Client: Which surface of the target, the RNA chaperone Hfq from Paenibacillus, does this antibody Fv cover?

The target sequence: MVRIKVQEHFLNQLVSEKMMVTLITKNGVRMQGTITCFDTYSILLQTDLKSNLINKAAISTIVPSKRVSLSNHNDRGNTTN

The starting design: VH: QVQLQQSGPGLVKPSGTLSLTCAVSGASINDEHGWSWVRQSPGRGLEWIGGIELNEDPIYSPSLKSRVTMSVDQPKNQFSLHLTSVTAADTAVYYCARHVNFLTYWGQGTLVTVSS VL: DIQLTQSPSSLSVSVGDRVTITCRASQAIYNNLAWYQQKPGKAPKLLLYAADILASGVPSRFSGSGSGTDFTLTISSLQPEDFATYYCQHHWNGVFFGGGTKVEIK

Structure prediction before any mutation:
Amino acid sequence: MVRIKVQEHFLNQLVSEKMMVTLITKNGVRMQGTITCFDTYSILLQTDLKSNLINKAAISTIVPSKRVSLSNHNDRGNTTN
Amino acid sequence: QVQLQQSGPGLVKPSGTLSLTCAVSGASINDEHGWSWVRQSPGRGLEWIGGIELNEDPIYSPSLKSRVTMSVDQPKNQFSLHLTSVTAADTAVYYCARHVNFLTYWGQGTLVTVSS
Amino acid sequence: DIQLTQSPSSLSVSVGDRVTITCRASQAIYNNLAWYQQKPGKAPKLLLYAADILASGVPSRFSGSGSGTDFTLTISSLQPEDFATYYCQHHWNGVFFGGGTKVEIK
């Protein structure tokens, strides 16, 4: 039985839905945009004026604009590295 | 709800400085969203001039970078555009814009004419 | 610099026609492309973002597709109020617009 990684499922859902999120860094910077893709260590966040590569270690919180359902995970097209 | 009101002279002499201000109501200039200036002329279409996101230096279009500055006046909830050494090629309608999750709110537009 | 090339530069079409406008980026930008509509004397209005996400309040006859470098705006059945100029725009590193496509209704 494969354990479900909540973080990976959460991020995959955000990418597949092109969901607007608020990303808050550990030093309190707030950014709003869509997550284009991610890998083990980084998230590519598209904000209004540019694309931002953000280390996951620098992230405090990701707040989706809409409710995210982990049980509603769909196809594989939203997973990229 | 959010409103952008532009002000500034519509006529500028060649070699002078074009200066425009965008007053914001219904939102704080210091929020997490993007703010920009865009211009439009018949020969160039829509041209982004530059923009500011929270806690970052302005980003300017490479073609205008040497002549443009943008600034924020936090107490007045305003942001401004300054374009130096203008020529007839800088004649355009200038818009300020607020970007909220890719939705754009535009100011009313200001026709600035560069003429003697 | 990532340039956007729109085609065609203009169209003459009839009410009810299917309209297709293309936009090509000089480098891959994933899905980070928007479409704007501008009517004479008005500021541009956002139609779509993230290549295919319809902005709030925009009629469903507008749709977008594409990723990477090749993007398409489609109007499934042109209405009289769709007479306008259409621009693509990316916001990858700064904000850049295509040259525009003027849609004229006869």
């Amino acid at each position: 039985m494969v354990r479900i990684k909540v973080q990976e499922h959460f991020l995959n859902q955000l990418v597949s839905e092109k969901m607007m999120v608020t990303l808050i860094t550990k030093n309190g910077v707030r950014m709003q945009g869509t997550i284009t893709c991610f890998d083990t260590y980084s998230i590519l966040l598209q904000t209004d004026l540019k694309s931002n590569l953000i280390n996951k270690a620098a992230i405090s919180t990701i707040v989706p604009s809409k409710r995210v359902s982990l049980s509603n995970h769909n196809d594989r097209g939203n997973t990229t590295n | 709800q959010v409103q952008l009101q532009q002000s500034g002279p519509g006529l500028v002499k060649p070699s002078g400085t074009l200066s425009l201000t965008c007053a914001v109501s219904g939102a704080s200039i210091n929020d997490e969203h993007g703010w920009s200036w865009v211009r439009q002329s018949p020969g160039r279409g829509l041209e982004w001039i530059g923009g500011i996101e929270l806690n970052e230096d302005p980003i300017y279009s490479p073609s205008l970078k040497s002549r443009v500055t943008m600034s924020v006046d936090q107490p007045k909830n305003q942001f401004s555009l300054h374009l130096t050494s203008v020529t007839a090629a800088d004649t355009a309608v200038y818009y300020c814009a607020r970007h909220v999750n890719f939705l754009t709110y535009w100011g009313q537009g200001t026709l600035v004419t560069v003429s003697s | 610099d990532i340039q956007l090339t729109q085609s065609p530069s203009s169209l003459s079409v009839s009410v009810g026609d299917r309209v297709t406008i293309t936009c090509r980026a000089s480098q891959a930008i994933y899905n980070n492309l928007a479409w704007y509509q501008q009517k004479p004397g008005k500021a541009p209005k956002l139609l779509l973002y993230a290549a295919d996400i319809l902005a709030s309040g925009v009629p469903s006859r507008f749709s977008g597709s594409g990723s990477g470098t090749d993007f398409t705006l489609t109007i499934s059945s042109l209405q009289p109020e769709d007479f306008a100029t259409y621009y693509c725009q990316h916001h990858w590193n700064g904000v850049f617009f295509g040259g525009g496509t003027k849609v004229e209704i006869k």

Consultant: It covers several strands and the loop from Thr47 to Lys50, where both antibody chains converge, with the target's Lys18 and Met20 alongside. Numbering is sequential along each chain. All structures and outcomes here are predictions rather than measurements, and real binding may differ.

Client: Taking that design as the parent, what do heavy-chain H99S+V100Q and light-chain I53T+W92F do?

Consultant: They are expected to reduce affinity, so the parent stays. Heavy-chain His99 originally rests against Hfq's Asp48 and Leu49, while light-chain Ile53 meets Lys18 and Trp92 meets Leu44 and Ser51. The variant cannot be placed reliably, which leaves the cause open.

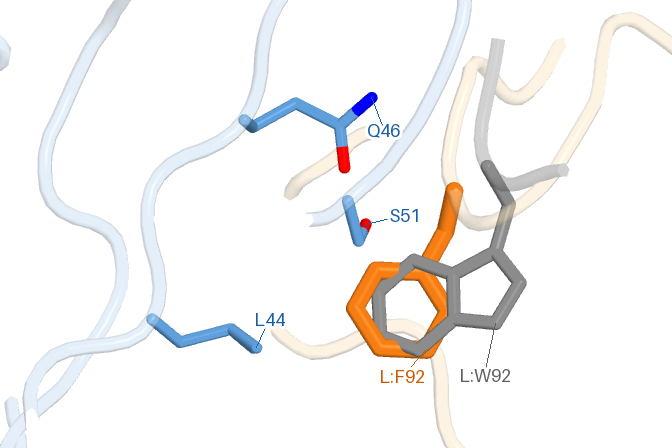
Light-chain W92F is shown with target Leu44, Gln46 and Ser51, the old side chain gray, the new one orange and the target's residues blue. Each close-up shows one of several predicted models, with close polar atoms joined by dashes; only those that persist from model to model count as bonds in the text.

Client: What about heavy-chain E32Q+W35D+E53Y with light-chain N31R?

Consultant: This is expected to be a weaker binder and is set aside. In the parent, heavy-chain Glu32 forms a salt bridge with target Arg30, and Glu53 hydrogen-bonds to the target loop. No dependable complex emerges. Putting a charge in place of heavy-chain Trp35 might disturb the antibody's own packing.

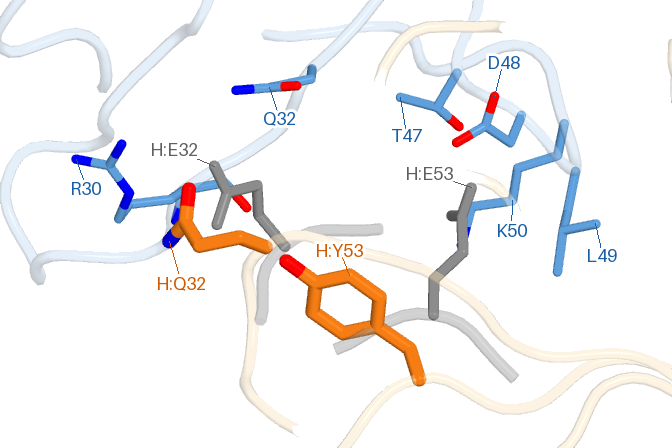
Heavy-chain E53Y+E32Q is overlaid on the parent's pose near target Arg30, Gln32 and Thr47 to Lys50.

Client: And light-chain H91N+W92F?

Consultant: The modelled interface improves, and both replacements carry forward. Like the histidine, Asn91 hydrogen-bonds to Hfq's Gln46 and the Asp48 backbone, while Phe92 still lies against Leu44 and Ser51. Smaller side chains may fit more easily, but several backbone hydrogen bonds disappear, so the contacts do not readily explain the gain.

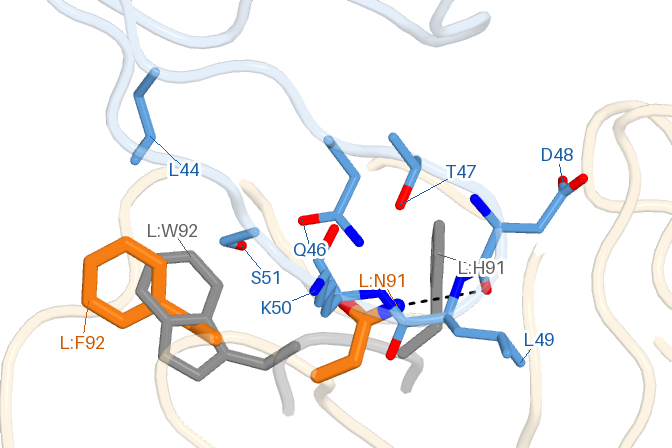
Light-chain H91N+W92F appears beside target Leu44 and Gln46 to Ser51.

Client: How does heavy-chain G34S+G51D+F102L fare?

Consultant: It is computed to be strongly unfavorable and is dropped. Phe102 starts out nestled among Hfq's Met20, Thr34 and Gln46 to Asp48, and both glycines lie near Leu49. Losing the ring or bringing a charge toward that leucine could be costly, though the variant's placement is too uncertain to tell.

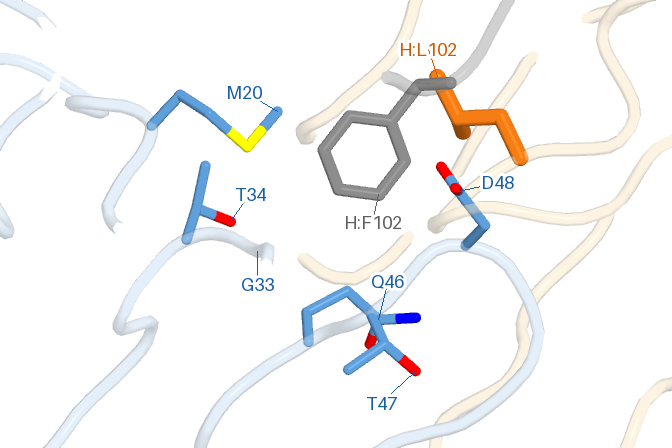
Heavy-chain F102L is superimposed on the parent's pose among target Met20, Thr34 and Gln46 to Asp48.

Client: What happens with heavy-chain E32D and light-chain Y30G?

Consultant: The modelled interface deteriorates, so neither is kept. Asp32 forms a salt bridge with target Arg30, which this parent's glutamate only grazes. Glycine, however, gives up Tyr30's contact with target Cys37 and Leu44, and that lost packing may outweigh the ion pair.

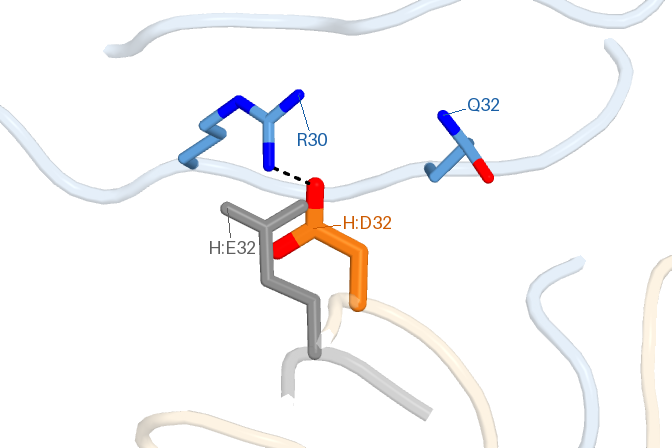
Heavy-chain E32D is drawn with target Arg30 and Gln32.

Client: And heavy-chain G34A+I59L with light-chain N93D?

Consultant: These are expected to enhance affinity and join the parent. Ala34 settles against Hfq's Asp48 and Leu49, which glycine hardly reaches, suggesting that its methyl group fills a small gap. Leu59 preserves contact with target Lys50, and Asp93 merely brushes Leu49. The credit belongs to the set.

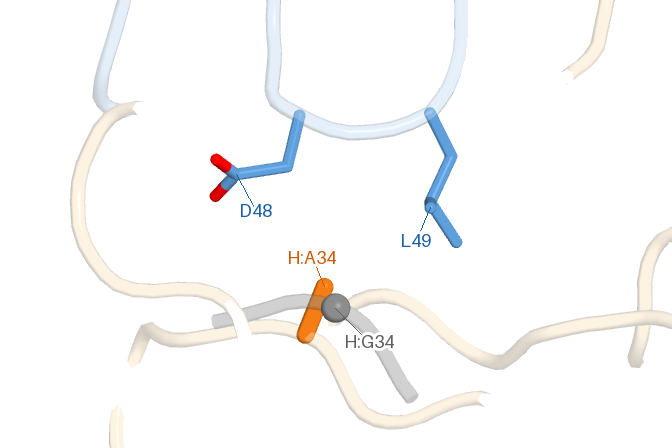
Heavy-chain G34A is shown beside target Asp48 and Leu49.

Client: What comes of heavy-chain L54Y+V100T with light-chain Y30I+G94P?

Consultant: It is expected to be a much weaker binder, and the parent stands. There, light-chain Tyr30 covers Hfq's Thr36, Cys37 and Leu44, and Gly94 makes a backbone hydrogen bond with Leu49. Proline lacks an amide hydrogen and restricts the backbone, so it could break that pairing, but no trustworthy structure confirms this.

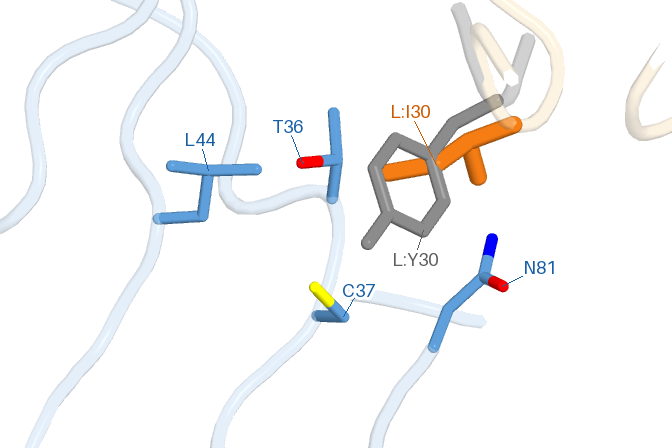
Light-chain Y30I appears with target Thr36, Cys37 and Leu44.

Client: How about heavy-chain E53Y+V100K+N101R?

Consultant: This is computed to be favorable and becomes the parent. Tyr53 loses glutamate's bonds to target Thr47 and Lys50 but still holds the Asp48 backbone and touches Leu49. Arg101 keeps contact with target Met20, while heavy-chain His33 and Ala34 gain hydrogen bonds to Asp48. Extra positive charge may suit that aspartate, although Lys100 only skims it.

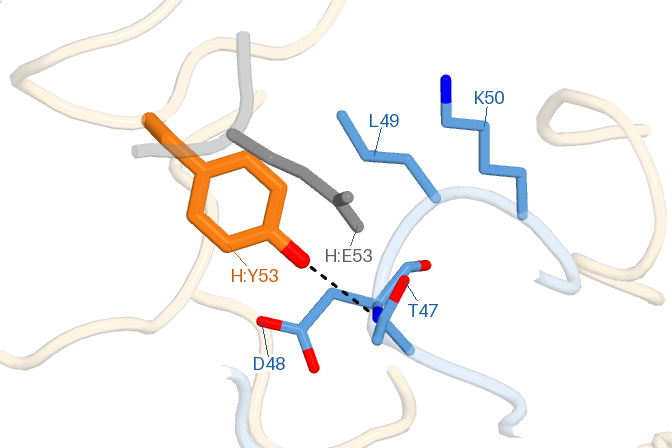
Heavy-chain E53Y is drawn beside target Thr47 to Lys50.

Client: What does light-chain N32A do alone?

Consultant: It is expected to enhance affinity and is retained. Alanine gives up asparagine's hydrogen bond to target Gln46 yet stays against that residue. Perhaps the bond does not repay the cost of stripping water from a polar amide.

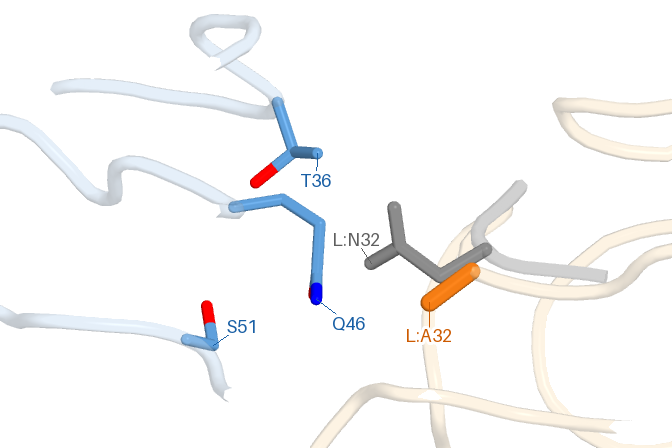
Light-chain N32A is shown with target Thr36, Gln46 and Ser51.

Client: And the reversion, heavy-chain Y53E?

Consultant: Predicted affinity is essentially unchanged, so tyrosine stays. Glutamate recovers the hydrogen bond to target Thr47 and the salt bridge with Lys50, while heavy-chain His33 loses some packing. Either residue seems to serve, suggesting that the earlier gain owes more to heavy-chain V100K+N101R.

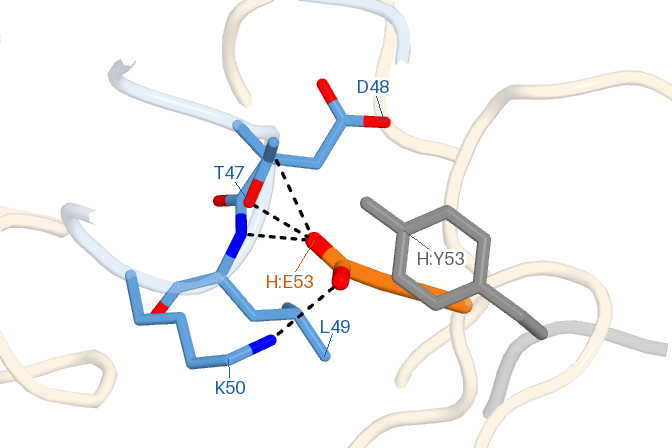
Heavy-chain Y53E appears alongside target Thr47 to Lys50.

Client: What about heavy-chain E32G+N55G with light-chain V95I?

Consultant: This is computed to be about neutral and is not adopted. Glu32's salt bridge with target Arg30 goes, but heavy-chain Asp31 gains a backbone hydrogen bond to target Gln32, and light-chain Ile95 leans on Leu49. Heavy-chain position 55 stays clear of Hfq. The salt bridge looks dispensable.

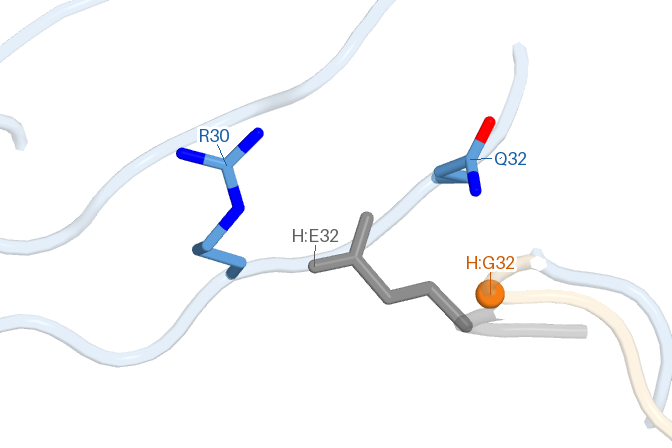
Heavy-chain E32G is drawn near target Arg30 and Gln32.

Client: How do heavy-chain D31F+H99N and light-chain N91T compare?

Consultant: The modelled interface deteriorates sharply, and they are discarded. Thr91 still bonds to Hfq's Gln46 but loses asparagine's hydrogen bonds to the Thr47 and Asp48 backbone. Asn99 bonds to that Asp48 backbone while giving up Leu49, and Phe31 finds no lasting partner. A looser hold on the loop may contribute.

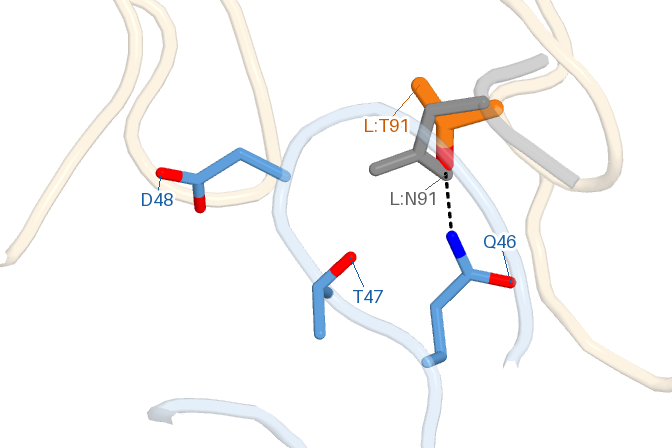
Light-chain N91T is shown with target Gln46, Thr47 and Asp48.

Client: And heavy-chain H99E+K100Y with light-chain N91Y?

Consultant: These are expected to reduce affinity greatly, so the parent remains. With no credible bound arrangement, the reasons are inferences: tyrosine may crowd the loop that Asn91 hydrogen-bonds to, and glutamate may repel target Asp48, which His99 lies against.

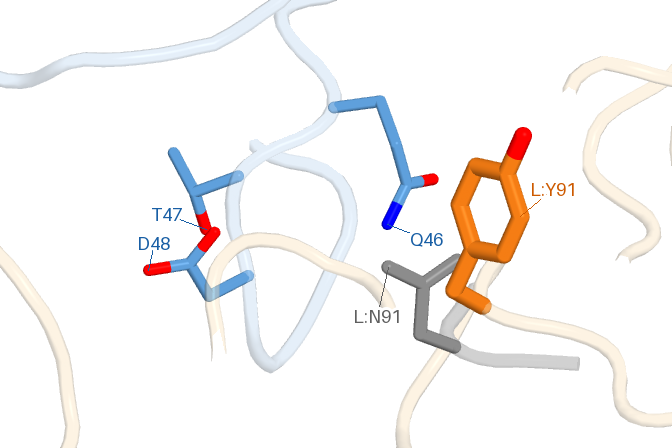
Light-chain N91Y is overlaid on the parent's pose beside target Gln46, Thr47 and Asp48.

Client: What follows from heavy-chain N30S+E32G+L54Y+H99S?

Consultant: It is expected to be a stronger binder and becomes the parent. Gly32 drops the salt bridge with target Arg30, Ser99 touches Asp48 and Leu49 more lightly than histidine, and heavy-chain positions 30 and 54 have no stable contact before or after. Meanwhile, heavy-chain Asp31 bonds to target Gln32 and His33 reaches Met20. Those gains also appear in the neutral E32G variant, so they do not fully explain this result.

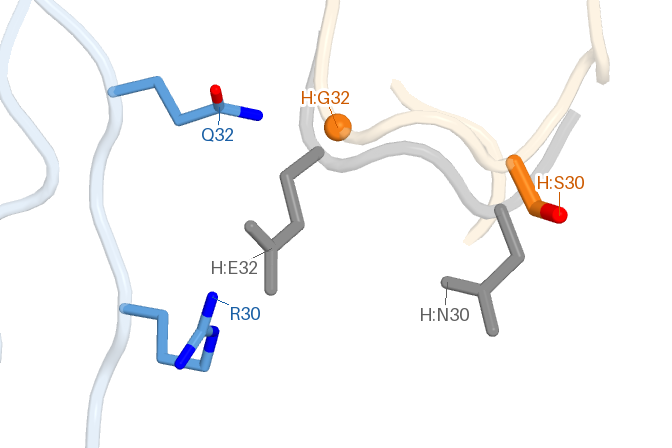
Heavy-chain E32G+N30S appears with target Arg30 and Gln32.

Client: And heavy-chain A34M with light-chain D52S+D93S?

Consultant: This is computed to be highly unfavorable and is not kept. Ala34 fits closely against Hfq's Asp48 and Leu49, where methionine may be too bulky, and serine cannot reproduce Asp52's salt bridge with target Lys18. The variant's binding geometry is unresolved, so either could matter.

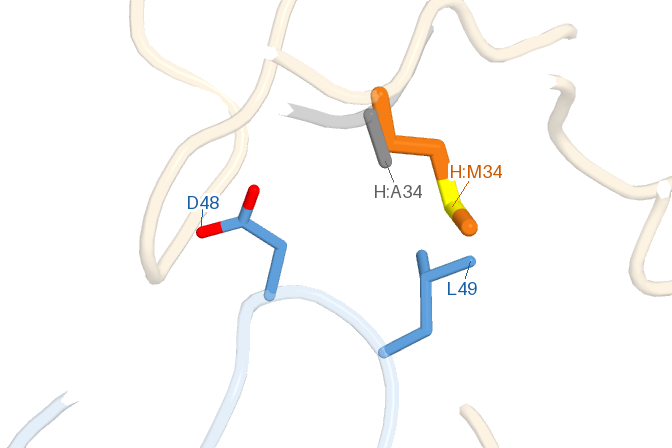
Heavy-chain A34M is superimposed on the parent's pose near target Asp48 and Leu49.

Client: Which design comes out best overall?

Consultant: The one carrying heavy-chain N30S+E32G+G34A+E53Y+L54Y+I59L+H99S+V100K+N101R and light-chain N32A+H91N+W92F+N93D. It is expected to be a much stronger binder than the start, and its interface is predicted with confidence.

Its sequence: VH: QVQLQQSGPGLVKPSGTLSLTCAVSGASISDGHAWSWVRQSPGRGLEWIGGIYYNEDPLYSPSLKSRVTMSVDQPKNQFSLHLTSVTAADTAVYYCARSKRFLTYWGQGTLVTVSS VL: DIQLTQSPSSLSVSVGDRVTITCRASQAIYNALAWYQQKPGKAPKLLLYAADILASGVPSRFSGSGSGTDFTLTISSLQPEDFATYYCQHNFDGVFFGGGTKVEIK

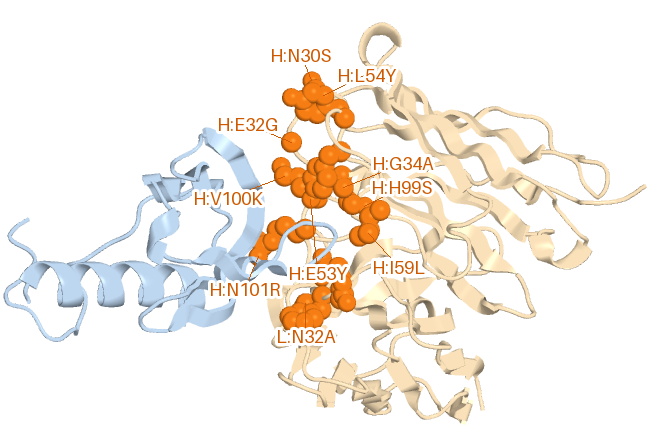
The whole final complex shows the target in pale blue and the binder in pale orange, with side chains that differ from the start as orange spheres.

Client: So what does this target want from a binder?

Consultant: The predictions favor enclosing Hfq's Gln46 to Ser51 with backbone hydrogen bonds and close packing. On the light chain, that means a compact amide in Asn91, an aromatic Phe92, flexible Gly94 and small Ala32, the only replacement favorable in isolation. On the heavy chain, it means His33 and small Ala34 against target Asp48, hydrophobic Leu59 against Leu49, tyrosine or glutamate at 53, and probably basic residues at 100 and 101. Around the edge, they favor keeping light-chain Tyr30 over the target's strands and acidic Asp52 beside its Lys18, while the salt bridge to Arg30 appears optional.

They disfavor variants with bulk at heavy-chain 34, acid at heavy-chain 35, 51 or 99, leucine at heavy-chain 102, threonine or tyrosine at light-chain 91, or proline at light-chain 94. Each of those comes with other replacements, so the individual warnings remain tentative.